The target is a CesT family type III secretion system chaperone from Pseudomonas entomophila. Its site comprises two helical segments with neighbouring strands and loops, where hydrophobic side chains lie alongside charged ones.

Target sequence: MKSVFYSEVLRLHEHVGLSYEGSARDLDFAISVDGKFSVRLTECPTDYLVMSSVLSEVRADLALSLMRLNLVDEVASQYVFAVTSAGERLVIWRRMSEEDLKHHSLRDVFDEFADKCDAVLVGLNAPCC

The binder is a 113-residue nanobody with the starting sequence: QVQLQESGGGLVQPGGSLRLSCAASGTLARLLLLGWYRQAPGKERELVASILGDSHTNYAESVEGRFTISRDNVKNTLYLQMNSLKPEDTAMYYCRDLLWGSWGQGTQVTVSS

Predicted structure:
Amino acid sequence: MKSVFYSEVLRLHEHVGLSYEGSARDLDFAISVDGKFSVRLTECPTDYLVMSSVLSEVRADLALSLMRLNLVDEVASQYVFAVTSAGERLVIWRRMSEEDLKHHSLRDVFDEFADKCDAVLVGLNAPCC
Amino acid sequence: QVQLQESGGGLVQPGGSLRLSCAASGTLARLLLLGWYRQAPGKERELVASILGDSHTNYAESVEGRFTISRDNVKNTLYLQMNSLKPEDTAMYYCRDLLWGSWGQGTQVTVSS
């Protein structure tokens, strides 16, 4: 079961031209995307892989609007929009089970996630880096 | 889930105005980041205007001051008001949910002298 995550992490690194040199257990790493943002992947104790990115600062009124995307009735969305506790920066994250990875490769999920992060940065009009 | 359909294009003289509409098949208020793109013949699609939430708008430099993006969540419609139109504004125009949307058929705007 946990070997599926490790195998997919290896394939993801190969896909982006990197080598994964971390532990096969307790996966925790980040990949920089075009110098614009980093995508972090963390293995959770409840058998999920969590993909997250801390993006730009966000105004309080806009953060409240973003919370509307977290409604449970948004069936098509696997994405959670949040803010950091320390700095009021926008965070986007999602999780994947082993069952999810039977139907979607981690590299495809990563590419989609990165595209969403980029789209949000465009909408916030945030400078790169 | 939400599908968007463009309309309101047409032929207009330089200096004229058009308002493009983008009708949503679902609840537009659930779409956080919306935008208008355009594609002129032989060129890549470019983002013309975007709206994040209800009022956070951004525009391409070439249209700033002339175009206005807006949304009406009651009518489930996104708009692009285009004023002071120029021949270089001639393109196929597309509305899109930048996060989850796909490309539609678009609506043609032709500005000719």

Numbering is sequential along each chain and follows no antibody scheme. All structures and outcomes here are computed predictions, untested by experiment. Each variant is made from, and compared with, the best design so far, termed the template.

## Variant 1: positions 29, 50 and 99

Mutating alanine 29 to valine, serine 50 to threonine and leucine 99 to phenylalanine is predicted to tighten binding. In CDR3, Leu99 rests on target Leu69 and Lys116. Phe99 keeps the backbone hydrogen bond to Lys116 and reaches target Tyr79, Phe81, Ile92 and Val120, plausibly filling this hydrophobic patch better. Val29 in CDR1 loses a backbone hydrogen bond to target Arg68, which now pairs with binder Asp54, while Thr50 in CDR2 only grazes the surface. No mutation can be credited alone, and all three are carried forward.

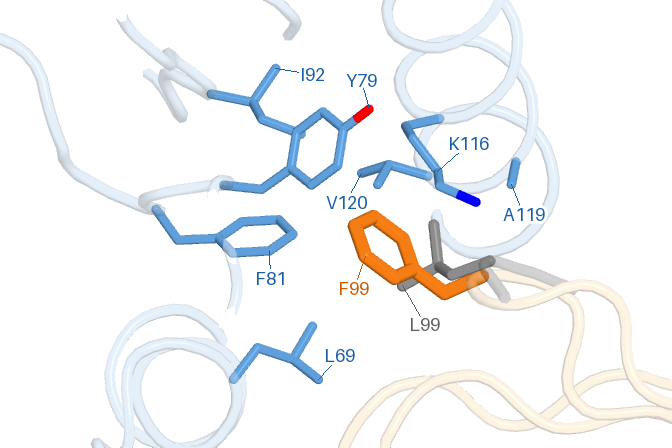
Leucine 99 (gray) to phenylalanine (orange), with target residues including Tyr79, Phe81 and Ile92 in blue. In every panel, a dashed line is a polar contact in that particular model; only those that persist from model to model count as bonds in the text.

## Variant 2: positions 30, 32 and 33

With arginine 30 to leucine, leucine 32 to glycine and leucine 33 to tyrosine, the binder is predicted to perform far worse than the template. No reliable pose emerges. Likely costs in CDR1 are Arg30's salt bridge to target Asp73 and Leu32's packing against target Leu66, Arg68 and Leu69.

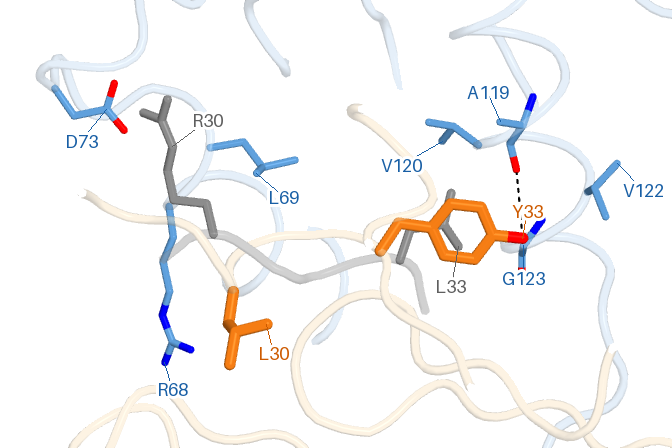
Leucine 33 to tyrosine and arginine 30 to leucine, with target Arg68, Asp73 and Ala119.

## Variant 3: positions 28, 30 and 54

Under leucine 28 to valine, arginine 30 to lysine and aspartate 54 to glutamine, predicted binding is roughly preserved. Lys30 retains the salt bridge to target Asp73, suggesting that either positive side chain serves. Gln54 gives up the bridge to target Arg68 and binder Trp100 leaves target Lys116, perhaps offset by Val28 meeting target Val75. The template stays.

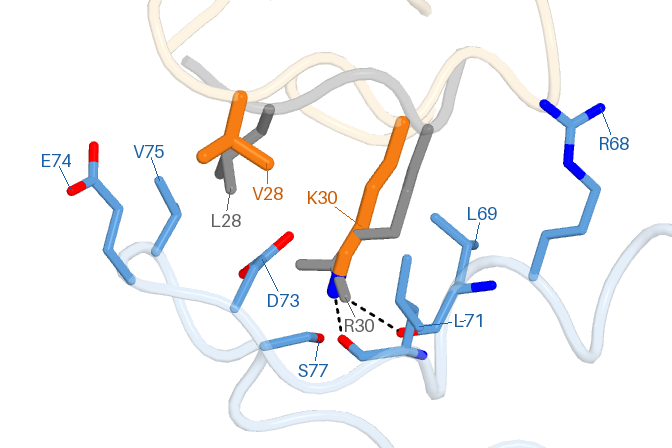
Arginine 30 to lysine and leucine 28 to valine, with target Leu71, Asp73 and Val75.

## Variant 4: positions 30, 58 and 99

For arginine 30 to alanine, asparagine 58 to aspartate and phenylalanine 99 to methionine, the computed verdict is strongly destabilizing for binding. The binder cannot be placed with confidence. The mutations remove a salt bridge and an aromatic ring, and put a charge where Asn58 of CDR2 hydrogen-bonds to target Asn125 and the Gly123 backbone. Any of these could contribute.

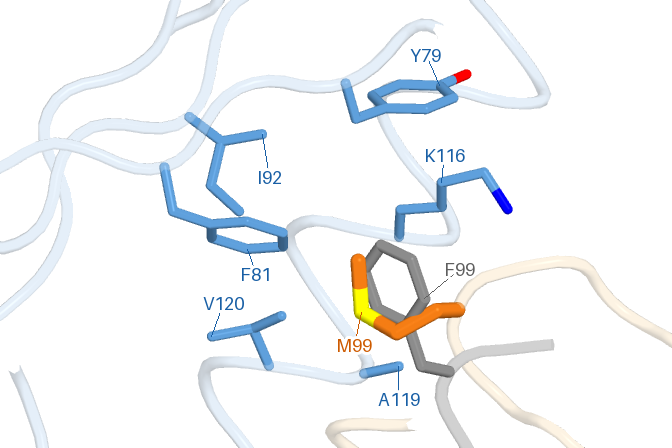
Phenylalanine 99 to methionine, with target Tyr79, Phe81 and Ile92.

## Variant 5: positions 30 and 99

Arginine 30 to serine with phenylalanine 99 to leucine counts as a loss for predicted binding. Short, neutral Ser30 forms no bridge to target Asp73. Leu99 returns to target Leu69 and Lys116, abandoning the rest of the hydrophobic patch. A new contact between binder Trp100 and target Ala76 apparently fails to compensate.

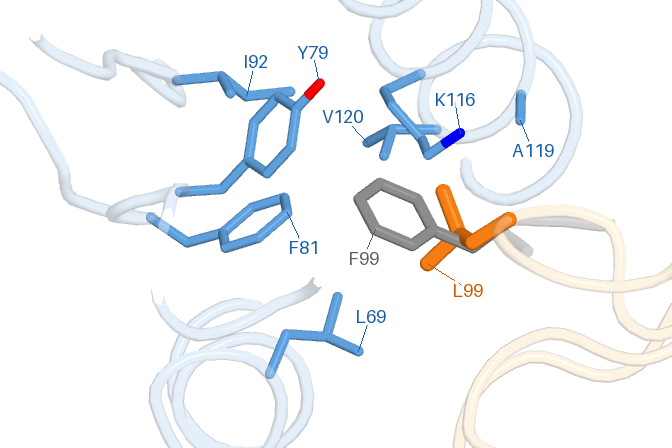
Phenylalanine 99 to leucine, with target Leu69, Phe81 and Lys116.

## Variant 6: positions 33 and 54

Leucine 33 to proline with aspartate 54 to arginine is expected to leave binding much weaker. Without a dependable pose, the reasons are inferred. Proline may distort CDR1 where Leu33 touches target Ala119, and Arg54 would face a like charge in target Arg68, the aspartate's former partner.

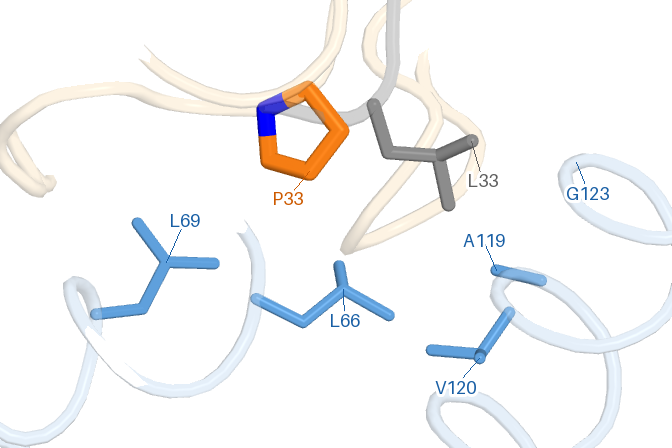
Leucine 33 to proline, with target Ala119, Val120 and Gly123.

## Variant 7: positions 28, 98 and 99

The form carrying leucine 28 to glutamate, leucine 98 to tyrosine and phenylalanine 99 to leucine performs far worse than the template in the model. Its placement is uncertain. Glu28 may repel target Asp73, Tyr98 may crowd target Ala119 and Val122, which Leu98 merely brushes, and position 99 loses its ring.

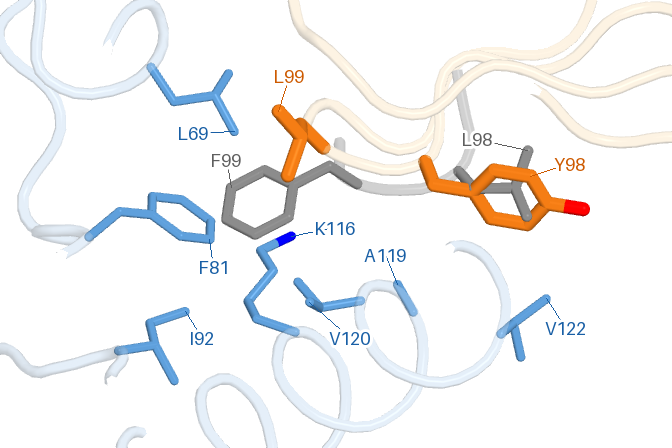
Phenylalanine 99 to leucine and leucine 98 to tyrosine, laid onto the template's pose, with target Phe81, Ala119 and Val122.

## Variant 8: positions 58 and 99

Under asparagine 58 to aspartate and phenylalanine 99 to aspartate, predicted binding is severely impaired. No convincing complex is obtained. Asp99 would bring a charge into the hydrophobic patch, where shedding water is costly, and the Asp58 side chain cannot donate hydrogen bonds as asparagine does.

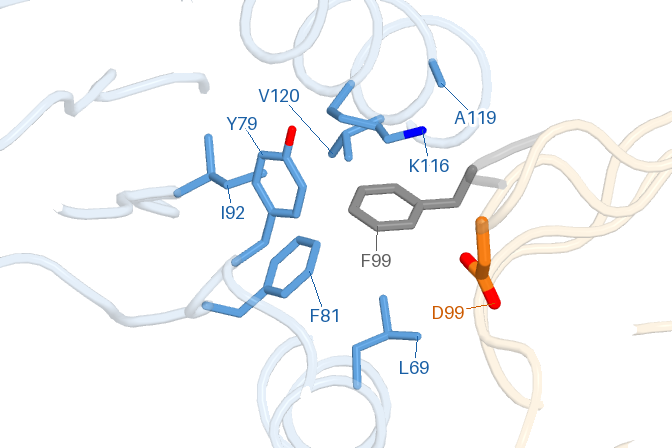
Phenylalanine 99 to aspartate, laid onto the template's pose, with target Phe81, Ile92 and Lys116.

## Variant 9: positions 28 and 99

Leucine 28 to tyrosine with phenylalanine 99 to aspartate is computed to be strongly destabilizing for binding. The pose is again unresolved. Since Leu28 only skims target Asp73, trading the well-packed ring for a carboxylate is the likelier cause, although that mutation is not isolated.

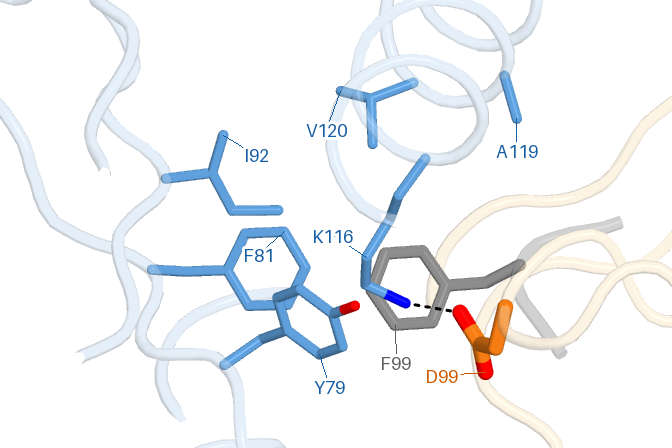
Phenylalanine 99 to aspartate, with target Tyr79, Phe81 and Val120.

## Variant 10: positions 32 and 99

Leucine 32 to valine with phenylalanine 99 to isoleucine counts as a gain for predicted binding. Val32 keeps target Leu66 and Leu69 but releases Arg68. Ile99 exchanges the ring's packing for target Leu69, retaining the backbone bond to Lys116. Binder Arg30 gains a hydrogen bond to the target's Leu69 backbone, yet binder Leu33, Asp54 and Trp100 all lose interactions, so the contacts do not readily explain the result. This variant becomes the template.

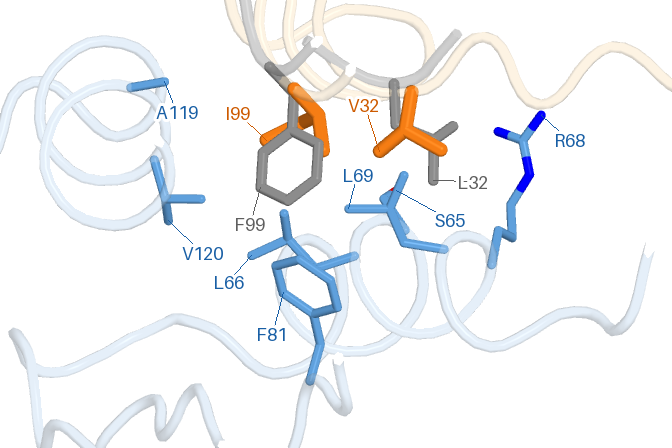
Phenylalanine 99 to isoleucine and leucine 32 to valine, with target Leu66, Leu69 and Phe81.

## Variant 11: positions 27, 30 and 31

Threonine 27 to asparagine, arginine 30 to valine and leucine 31 to aspartate together are predicted to loosen binding. Valine's side chain cannot reproduce arginine's bridge to target Asp73 or its hydrogen bonds to the backbone of target Leu69 and Leu71, a plausible cause. Asn27 and Asp31 also lose touch with target Glu74 and Arg68, respectively.

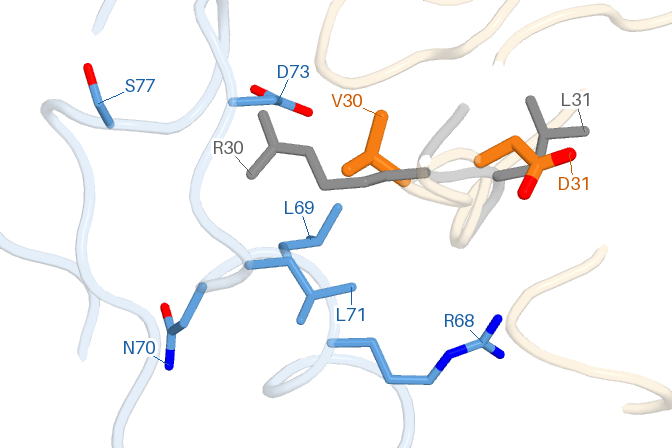
Arginine 30 to valine and leucine 31 to aspartate, with target Arg68, Leu71 and Asp73.

## Variant 12: positions 32 and 33

With valine 32 to tyrosine and leucine 33 to valine, the modelled binder performs far worse than the template. It finds no trustworthy pose. Tyrosine may be too bulky where Val32 meets target Leu66 and Leu69; the effect of shortening Leu33, which lies against target Gly123, cannot be separated.

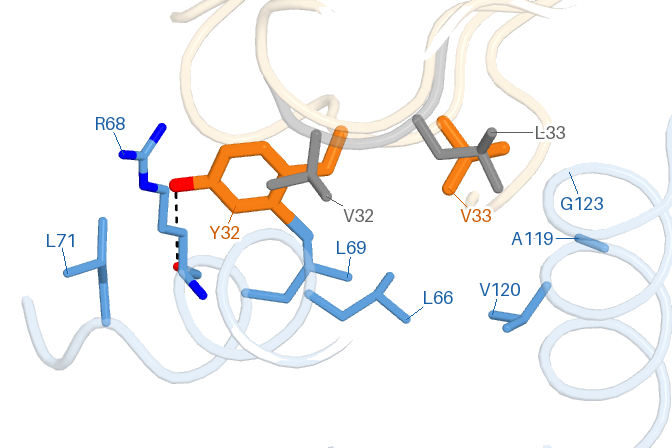
Valine 32 to tyrosine and leucine 33 to valine, with target Leu66, Leu69 and Gly123.

## Variant 13: positions 32 and 98

Under valine 32 to tyrosine and leucine 98 to isoleucine, predicted binding is greatly impaired, and the pose is indeterminate. The change at 98 is conservative and affects only a glancing contact with target Ala119, so suspicion falls on the tyrosine shared with variant 12.

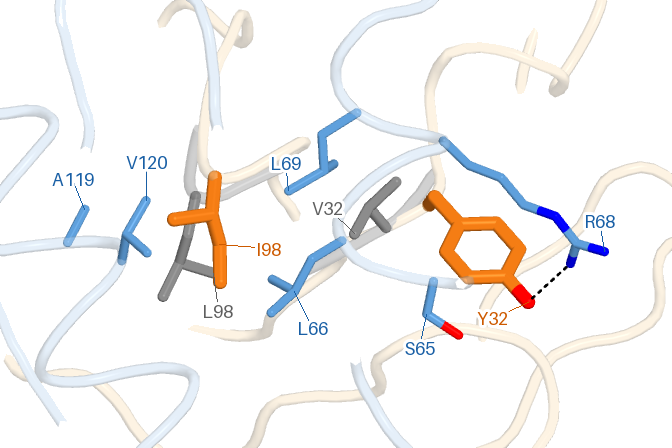
Valine 32 to tyrosine and leucine 98 to isoleucine, with target Leu66, Leu69 and Ala119.

## Variant 14: positions 32, 98 and 99

For valine 32 to tyrosine, leucine 98 to isoleucine and isoleucine 99 to phenylalanine, the computed verdict is destabilizing for binding. The binder shifts, with Tyr32 lying against target Leu69 and Phe81, and Phe99 against target Tyr79, Ile92, Lys116 and Val120. Only Phe99 distinguishes this from variant 13 and the loss is smaller, so its packing seems partly to offset the tyrosine.

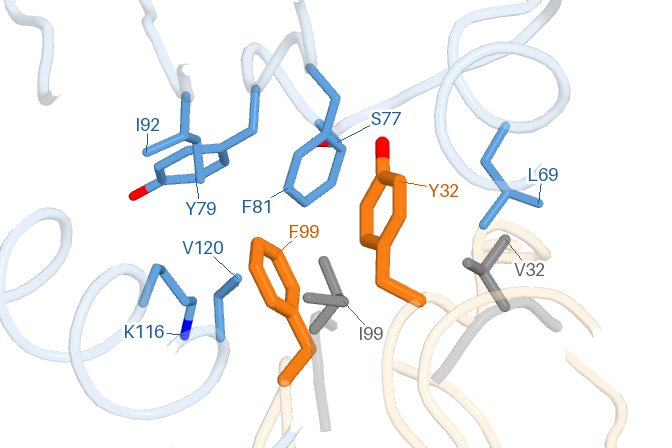
Isoleucine 99 to phenylalanine and valine 32 to tyrosine, with target Leu69, Tyr79 and Phe81.

## Variant 15: positions 33, 98 and 99

The combination of leucine 33 to valine, leucine 98 to isoleucine and isoleucine 99 to phenylalanine counts as a gain for predicted binding. Phe99 reoccupies the hydrophobic patch, Ile98 settles against target Ala119 and Val122, and binder Val32 trades target Leu66 for Phe81. Val33 touches the target only lightly, perhaps leaving room for CDR3. All three mutations are kept, though their separate contributions are unknown.

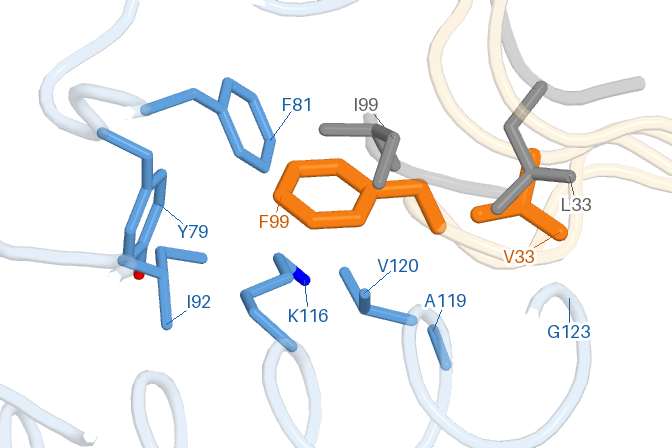
Isoleucine 99 to phenylalanine and leucine 33 to valine, with target Phe81, Ile92 and Gly123.

## What the predictions favor

Variant 15 is the best design overall. It is predicted to bind far better than the starting nanobody, with moderate confidence in the modelled interface.

Final sequence: QVQLQESGGGLVQPGGSLRLSCAASGTLVRLVVLGWYRQAPGKERELVATILGDSHTNYAESVEGRFTISRDNVKNTLYLQMNSLKPEDTAMYYCRDIFWGSWGQGTQVTVSS

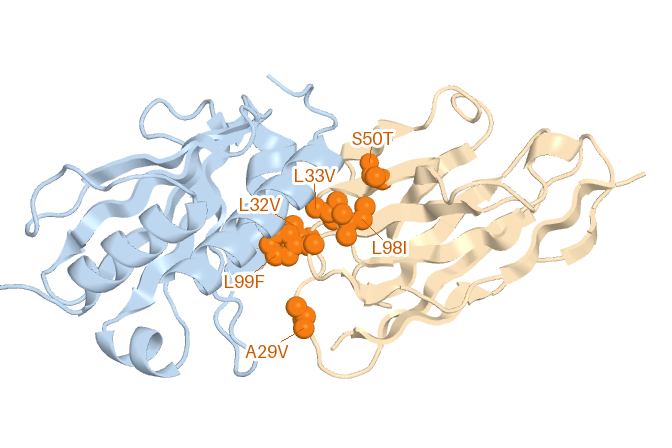
The final complex, with the target pale blue, the binder pale orange and side chains that differ from the start as orange spheres.

The predictions favor a hydrophobic centre supported by polar contacts. Binder position 99 suits phenylalanine, which reaches target Tyr79, Phe81, Ile92 and Val120, although isoleucine also serves alongside Val32. A compact aliphatic residue at 32 covers target Leu69, and binder Leu52, Ile98 and Trp100 extend the packing. Position 30 favors arginine or lysine opposite target Asp73, and position 58 an asparagine bonding to target Gly123 and Asn125. The bridge from binder Asp54 to target Arg68 is present in the final design but appears dispensable.

The changes to avoid, each seen only alongside other mutations, are an uncharged residue at 30, glycine or tyrosine at 32, proline or tyrosine at 33, arginine at 54, and aspartate at 58 or 99.